Antibody variants against a tRNA adenosine deaminase

A tyrosine on a β-strand, flanked by a phenylalanine and a second tyrosine, marks the site that this antibody Fv covers on tRNA(adenine(34)) deaminase from Candidatus Pelagibacterales. All structures here are computed, and every statement about binding is a prediction drawn from the modelled interface, not a measurement.

Target sequence: MPVSAIIVDPKSKKIIARAHNLSIRNKDPLAHAEILVIRKALKFLNKKRLDGMDIYCSLEPCVMCTSAIAFSQLRNIYFCAEDKASGGLINGPKLGFSKYLKYKFSFYYGFEENKFSKILVDFFKQKRK

Starting antibody: VH: QVQLVQSGAEVKKPGSSVKVSCKASGYTFLYNDIEWVRQAPGQGLEWMGIIRPYNGNADYNQRFKGRVTITADESTSTAYMELSSLRSEDTAVYYCARKPPRGPPAYDLWGQGTLVTVSS VL: DIVMTQTPLSLSVTPGQPASISCRSSQSFENSILDGHLHWYLQKPGQSPQLLIYEVSKRASGVPDRFSGSGSGTDFTLKISRVEAEDVGVYYCMQSLLEPRTFGQGTKLEIK

The two are predicted to dock like this:
């Protein structure tokens, strides 16, 4: 499964948006799943902030995506796998523990990848209903 | 040794404030959240709020309507919970608990509890 | 707020016999990651609560394998295959998905 992300309203349990990495296909280094899903959610909600919404990622966000999540004022970041080579949240510069980000978020990690895949399937079935 | 040690029991008058300390040792204070839970005599557990020591961000149970303030002092590895405008209903044991960043919020370490008694 | 409801509220068990405690949430945890926000604590007499089961079914460090957890959606269960004297206390389920975190009312386990 390619690197994927979803944005969820934790109160309604509804998926607001979903995306996967398109950086290679689109020849666009900014087309990370996290960036795409944030833009889709903002457009769908017709808002400029994602206050109270959560983002779920299959892989640890890089520095760019961690900063984008913070600027979007997302509540919680959940991710399955660490990315020791390219991650920026708990690896690399460890922005998750940085006081330099103006907008603060909570993060949680170590979820199994097959649980993440099941969420995508379950949310898709619920949305069709 | 990995532990959370809380300040001692307190007796307070209605309308006053109490500040309970929670000192961490044996682990990296900065990287773990501290959450506060209270238990009235013979009653269940009630969540009060959370502090993230690395950036000072706190969130509170709205039922306390701004009476609670939770802070952290990295230099002493100590979290604090202050409850103001005390009422007799605030008589309880107050616990701090550690939430590590790995996994969903679950408390794998608890302080010993601090009894706060509010009486005239 | 998500309300967590435990049954029974009190349980008296002969040593060596099984015990089962139910926890029902007011809102369905429809996703496998969202189900993972369901945890169980044991508060032994005179002690602080201690983590027993996290993420529905994972035993905390040092917890004997006679303790098991299961469930999904709205219905979650803690089972003790053979109750021992050291198991007495009050058992609480907790949800950590939304703030405020909320606990069940507690189930007091006593030995007959």
């Amino acid at each position: 499964m390619p690197v994927s992300a979803i944005i969820v309203d934790p109160k309604s349990k509804k998926i607001i948006a979903r995306a996967h990495n398109l950086s290679i296909r689109n020849k666009d280094p900014l087309a990370h799943a996290e960036i795409l899903v944030i833009r889709k959610a903002l457009k769908f909600l017709n808002k400029k902030r994602l206050d109270g919404m959560d983002i779920y990622c299959s892989l640890e966000p890089c520095v760019m995506c961690t900063s984008a999540i913070a600027f979007s004022q997302l509540r919680n970041i959940y991710f399955c796998a660490e990315d020791k080579a390219s991650g920026g949240l708990i690896n690399g510069p460890k922005l998750g523990f940085s006081k330099y980000l103006k907008y603060k978020f909570s993060f949680y990690y170590g979820f199994e990848e097959n649980k993440f895949s099941k969420i995508l399937v379950d949310f898709f079935k619920q949305k069709r209903k | 040794q990995v532990q959370l040690v809380q300040s001692g029991a307190e007796v307070k008058k209605p309308g006053s404030s109490v500040k309970v300390s929670c000192k961490a040792s044996g682990y990296t204070f900065l990287y773990n959240d501290i959450e506060w839970v209270r238990q009235a005599p013979g009653q269940g557990l009630e969540w009060m709020g959370i502090i993230r020591p690395y950036n000072g961000n706190a969130d509170y149970n709205q039922r306390f309507k701004g009476r609670v303030t939770i802070t952290a002092d990295e230099s002493t590895s100590t979290a604090y919970m202050e409850l103001s405008s005390l009422r007799s209903e605030d008589t309880a044991v107050y616990y701090c608990a550690r939430k590590p960043p790995r996994g969903p919020p679950a408390y794998d370490l608890w302080g010993q509890g601090t009894l706060v008694t509010v009486s005239s | 707020d998500i309300v967590m409801t435990q049954t029974p509220l009190s349980l008296s068990v002969t040593p060596g016999q099984p015990a089962s405690i139910s926890c029902r949430s007011s809102q369905s945890f429809e996703n496998s990651i969202l189900d993972g926000h369901l945890h169980w604590y044991l508060q032994k007499p005179g002690q602080s609560p201690q983590l027993l089961i996290y993420e529905v079914s994972k035993r905390a460090s040092g917890v004997p394998d006679r303790f098991s957890g299961s469930g999904s959606g709205t219905d979650f269960t803690l089972k003790i295959s053979r109750v021992e004297a050291e198991d007495v206390g009050v058992y609480y389920c907790m949800q950590s998905l939304l703030e405020p975190r909320t606990f069940g009312q507690g189930t007091k386990l006593e030995i007959k």

Numbering runs sequentially along each chain. Antibody residues are marked heavy or light, and unmarked residues belong to the target.

In the starting design, which is the first lead, CDR-H3 lies along the aromatic stretch F107, Y108 and Y109 and reaches F111. CDR-H1 and CDR-H2 meet the loop bearing F97 and K104. The light chain covers P10, K11 and K13, the strand residues Y56 and Y78, and the helix residues K115 and I119.

Mutant 1. Light L34F leaves predicted affinity about the same. The CDR-L1 leucine rests against K13, and phenylalanine keeps that contact while also reaching V8. Neighbouring light I33 loses F116, so the larger ring may simply trade one nonpolar contact for another. Two new heavy-chain salt bridges bring no evident advantage, and the edit is not kept.

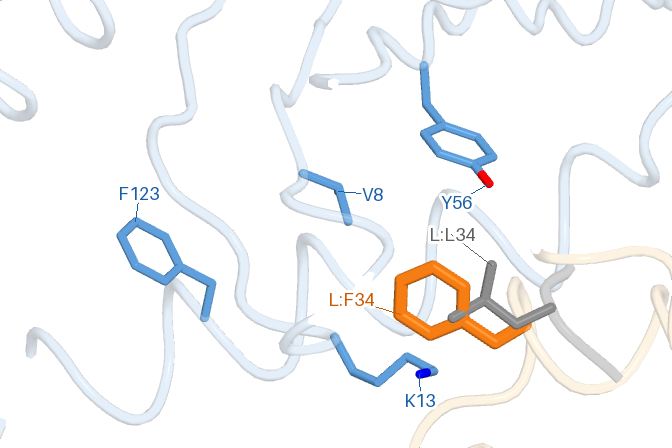
Light L34F beside V8, K13, Y56 and F123, with the old side chain in gray, the new one in orange and target residues in blue. Only one of the repeated predictions is pictured each time, with dashes for its possible hydrogen bonds; the text goes by what most predictions agree on, which may be fewer bonds.

Mutant 2. Heavy R102G/light I33V is predicted to diminish binding. In CDR-H3, glycine removes the side chain that lay against Y109, and heavy P101 loses F107. In CDR-L1, the shorter valine retains Y56, F111 and I119 and adds Y78, but gives up K115 and F116. Reduced packing at either site could be responsible, and both edits are dropped.

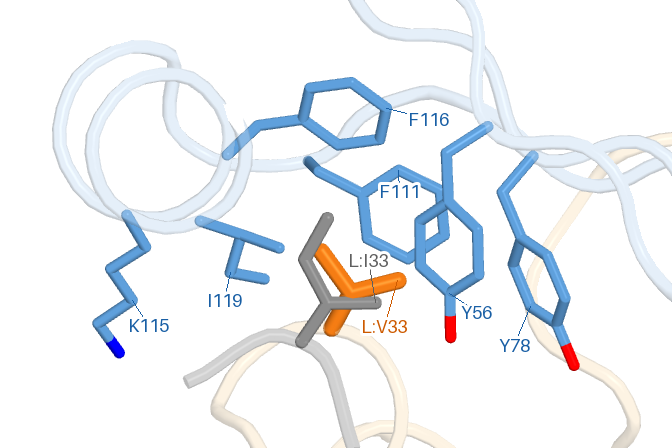
Light I33V among Y56, Y78, F111, K115, F116 and I119.

Mutant 3. With heavy P101I, predicted affinity rises, and this mutant becomes the current lead. The CDR-H3 proline touched F107 and Y109, whereas isoleucine packs against F107 and Y108 and forms a backbone-to-backbone hydrogen bond with Y109. Proline has no amide hydrogen, so replacing it plausibly helps the loop pair with the target strand. Heavy D33 also gains a hydrogen bond to Y108, and heavy Y54 one to the F107 backbone, although heavy N55 and heavy P105 lose some packing.

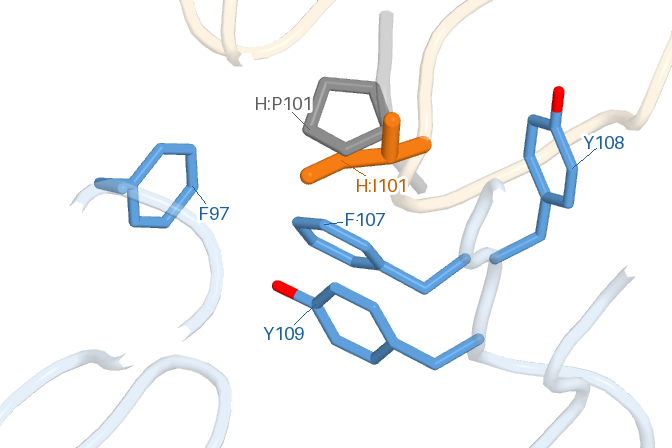
Heavy P101I with F97, F107, Y108 and Y109.

Mutant 4. Heavy R102Y lowers predicted affinity and is set aside. Arginine at this CDR-H3 position lies against Y109, and tyrosine keeps that contact and adds G110, so the contacts do not explain the decline. The lost positive charge may matter, since acidic E82 is nearby.

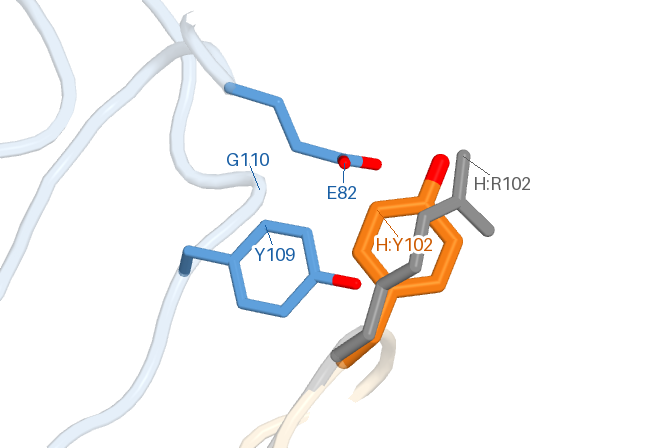
Heavy R102Y near E82, Y109 and G110.

Mutant 5. For heavy Y54F, predicted affinity falls. The CDR-H2 tyrosine contacts F97 and F107 and hydrogen-bonds to the F107 backbone. Phenylalanine, lacking the hydroxyl, sits against F97 and S98 instead, while adjacent heavy N55 loses Y103 and its bond to the F105 backbone. The hydroxyl probably helps seat this part of the loop, and tyrosine stays.

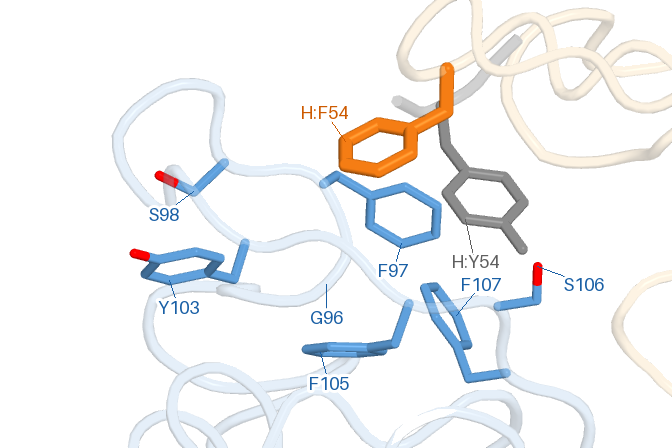
Heavy Y54F with F97, S98, Y103, F105 and F107.

Mutant 6. Light H37D is predicted to diminish binding. The CDR-L1 histidine hydrogen-bonds to Y56 and leans on Y78, while aspartate makes no lasting contact with the target. A short, charged side chain seems a poor substitute for a polar ring beside these two tyrosines. Heavy D33 and heavy K99 also lose their packing against Y108, and the current lead stands.

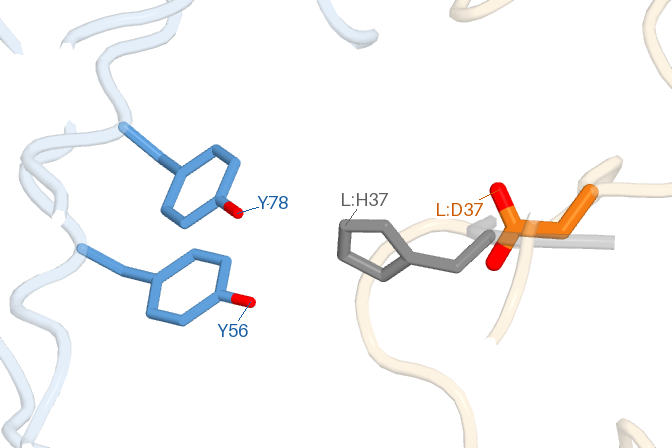
Light H37D beside Y56 and Y78.

Mutant 7. Heavy I101W causes a large fall in predicted affinity. Tryptophan preserves the isoleucine's contacts with F107, Y108 and the Y109 backbone, and even adds F97. The losses appear in CDR-H2, where heavy Y54 and heavy N55 no longer bond to the target backbone. The bulky indole may crowd that neighbouring loop, and isoleucine is retained.

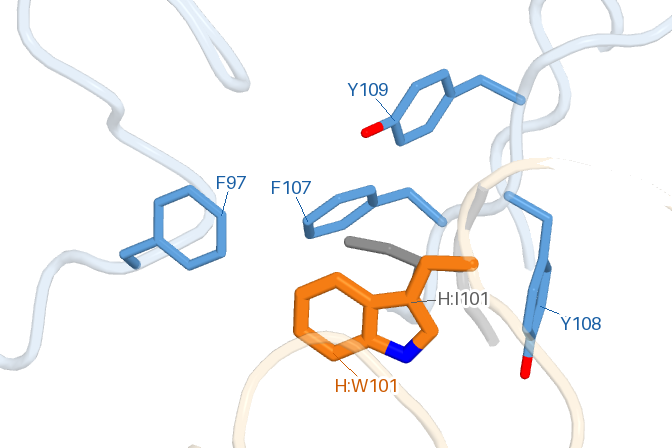
Heavy I101W with F97, F107, Y108 and Y109.

Mutant 8. Heavy G103R/light N31L is predicted to boost binding, and both edits enter the current lead. In CDR-H3, arginine keeps the glycine's backbone bond with Y109 and adds packing against G110 and F111, a hydrogen bond to the G110 backbone and a salt bridge with E112. In CDR-L1, asparagine only grazed K13, I15 and I119, whereas leucine settles against K13 and I15. Both the charge pairing and the nonpolar contact look favorable, but their contributions cannot be separated.

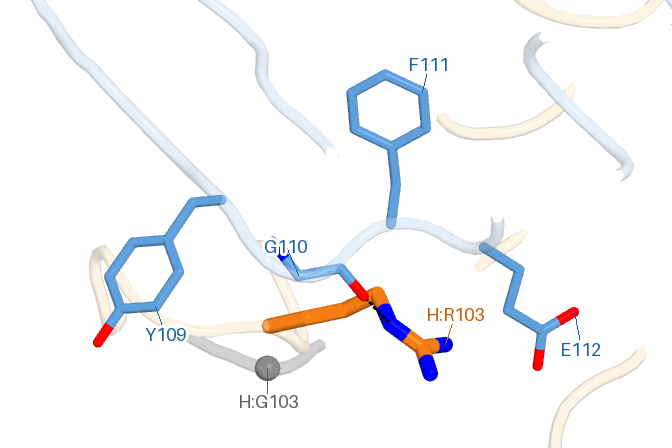
Heavy G103R alongside Y109, G110, F111 and E112.

Mutant 9. Heavy D33E raises predicted affinity and is carried forward. Both acids at this CDR-H1 position touch Y108 and hydrogen-bond to it, and the only change elsewhere is that light E30 leaves K13. The contacts therefore do not account for the gain. One possibility is that the extra methylene lets the carboxylate meet the tyrosine hydroxyl with better geometry.

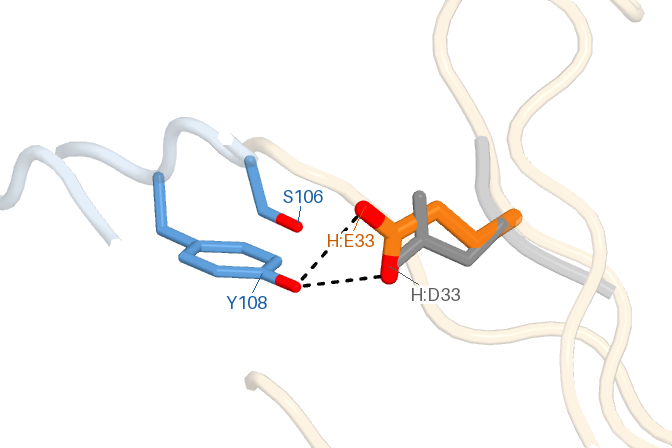
Heavy D33E near S106 and Y108.

Mutant 10. Heavy I101L makes little difference to predicted binding, so isoleucine remains. In the current lead it touches F97, F107, Y108 and Y109 and pairs with the Y109 backbone, and leucine reproduces all of this. The position appears to accept either medium-sized aliphatic residue. Heavy Y54 loses its bond to F107 without evident cost, which suggests that this bond alone does not explain mutants 5 and 7.

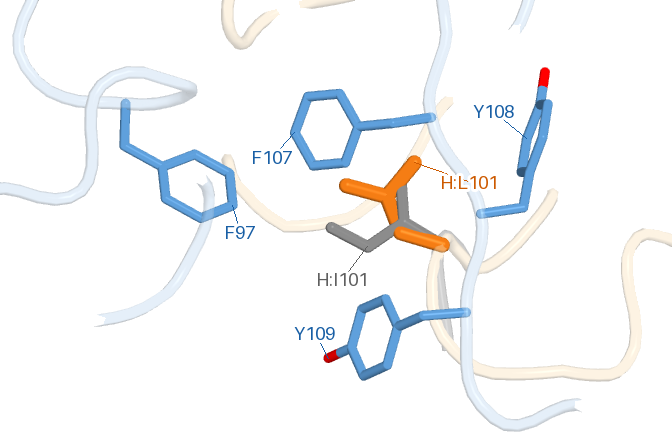
Heavy I101L with F97, F107, Y108 and Y109.

Mutant 11. With heavy N57I/light K58R, predicted affinity holds steady. Isoleucine in CDR-H2 stays against K104 but cannot make the asparagine's hydrogen bond to the Y103 backbone. Arginine in CDR-L2 preserves the lysine's salt bridge with E112. Elsewhere, the light chain gains polar contacts with D122 and K115, and heavy Y54 loses its bond to F107. These changes may be minor or may cancel, and neither edit is kept.

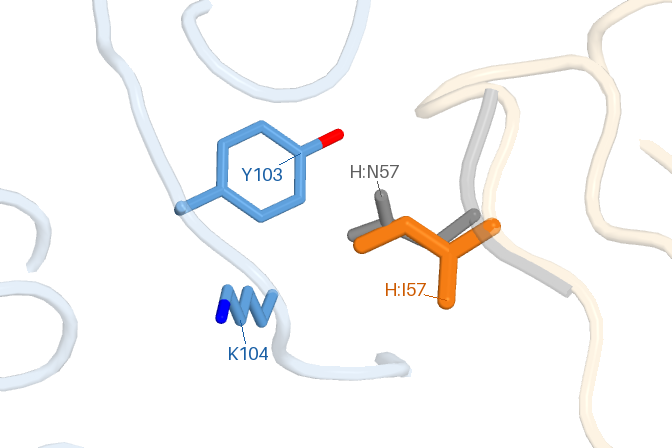
Heavy N57I beside Y103 and K104.

Mutant 12. Heavy L30V is predicted to leave binding essentially unchanged. The CDR-H1 leucine rests on F97, which the shorter valine scarcely reaches. That contact may be dispensable, or its loss may be offset by new links from light S32 to D122 and from light E55 to K115. The current lead keeps leucine.

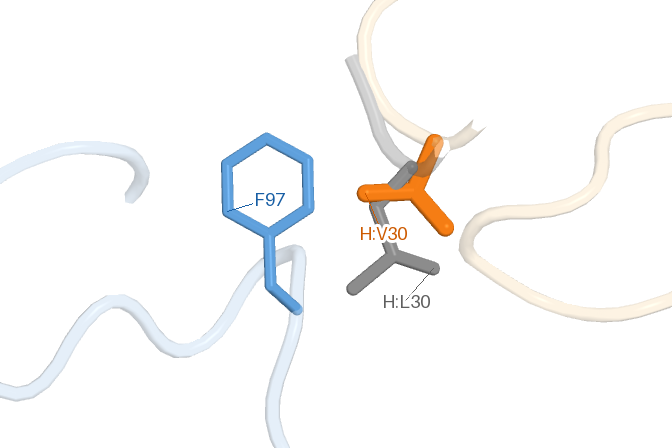
Heavy L30V next to F97.

Mutant 13. Light L97Q reduces predicted affinity and is discarded. The CDR-L3 leucine packs against P10 and K13, and its backbone hydrogen-bonds to R75. Glutamine only brushes P10 and R75, and light L31 also loses I15. A nonpolar side chain probably suits the proline ring and the hydrocarbon stem of the lysine, and may hold its own backbone in place for R75.

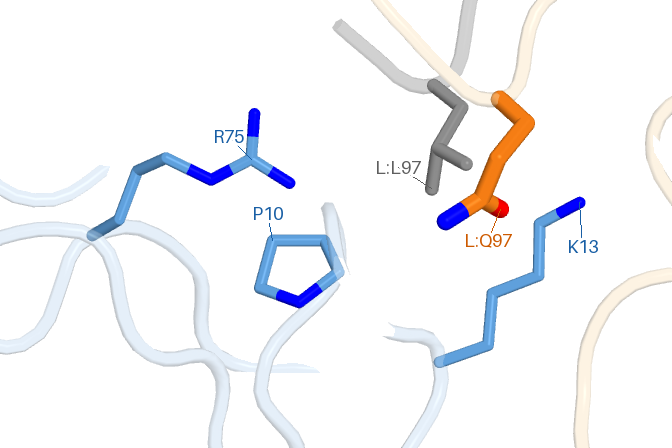
Light L97Q with P10, K13 and R75.

Mutant 14. Heavy N57M has no clear effect on predicted binding and is not adopted. Methionine maintains the contact with K104 and gives up the hydrogen bond to Y103, while heavy Y54 picks up S106. As in mutant 11, a nonpolar residue seems to be tolerated here without benefit.

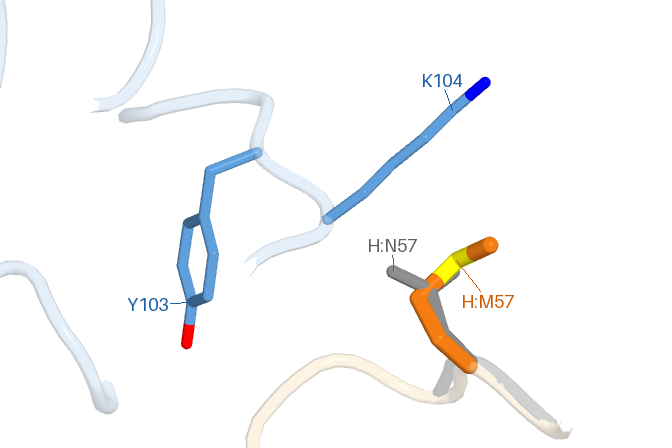
Heavy N57M beside Y103 and K104.

Mutant 15. After heavy N57Q, predicted affinity stays level, and asparagine is retained. Glutamine carries the same amide one carbon farther out, and it too touches K104 without bonding to Y103. Taken together, the substitutions at this position suggest that the bond contributes little.

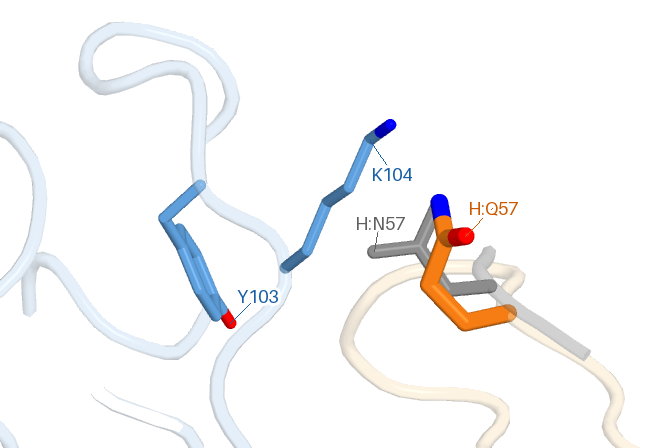
Heavy N57Q beside Y103 and K104.

Mutant 16. Heavy P100I is predicted to diminish binding sharply, and the current lead is unchanged. Neither residue makes more than glancing contact with Y108, so the effect is probably indirect. Heavy R103 loses F111, and heavy Y54 loses both Y103 and its bond to F107. Proline restricts the backbone and may hold CDR-H3 in a shape that supports these other contacts.

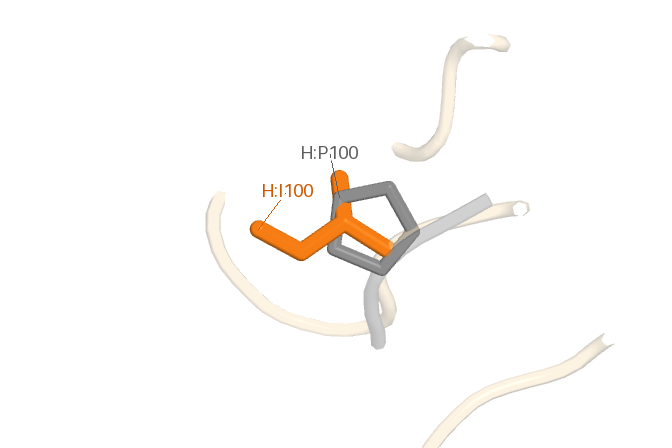
Heavy P100I, with no target residue close enough to be drawn.

The best design overall is mutant 9, which carries heavy D33E/P101I/G103R and light N31L. Its predicted binding is far better than that of the starting design, and its interface is modelled with confidence.

Final antibody: VH: QVQLVQSGAEVKKPGSSVKVSCKASGYTFLYNEIEWVRQAPGQGLEWMGIIRPYNGNADYNQRFKGRVTITADESTSTAYMELSSLRSEDTAVYYCARKPIRRPPAYDLWGQGTLVTVSS VL: DIVMTQTPLSLSVTPGQPASISCRSSQSFELSILDGHLHWYLQKPGQSPQLLIYEVSKRASGVPDRFSGSGSGTDFTLKISRVEAEDVGVYYCMQSLLEPRTFGQGTKLEIK

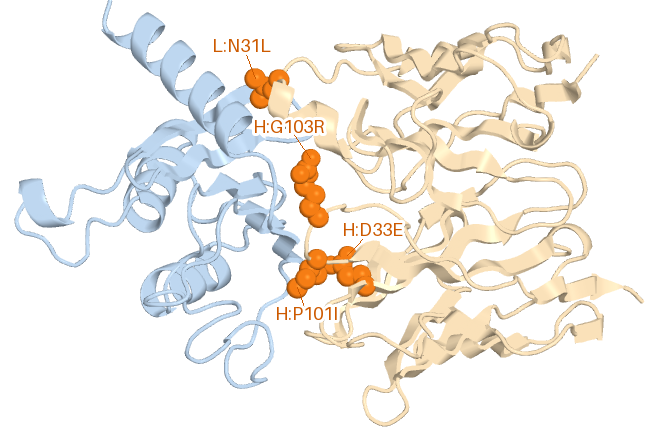
The whole final complex, with the target in pale blue, the antibody in pale orange and side chains that differ from the start as orange spheres.

The predictions favor a binder that pairs CDR-H3 with the target backbone at Y109 and covers the surrounding aromatic residues. Heavy position 101 does best with isoleucine or leucine, and heavy 33 with glutamate directed at Y108. Tyrosine is preferred to phenylalanine at heavy 54, against F97 and F107, and arginine to tyrosine at heavy 102. Arginine at heavy 103, reaching E112, and leucine at light 31, against K13 and I15, are favored as a pair. The light chain also benefits from histidine at 37 beside Y56 and Y78, and from leucine at 97 against P10 and K13. Heavy 30, heavy 57, light 34 and light 58 tolerate the replacements tried.

The models disfavor proline or tryptophan at heavy 101, aspartate at light 37, glutamine at light 97, and shortening heavy 102 and light 33 together. They also favor keeping proline at heavy 100, which hardly meets the target yet appears to shape the loop that does.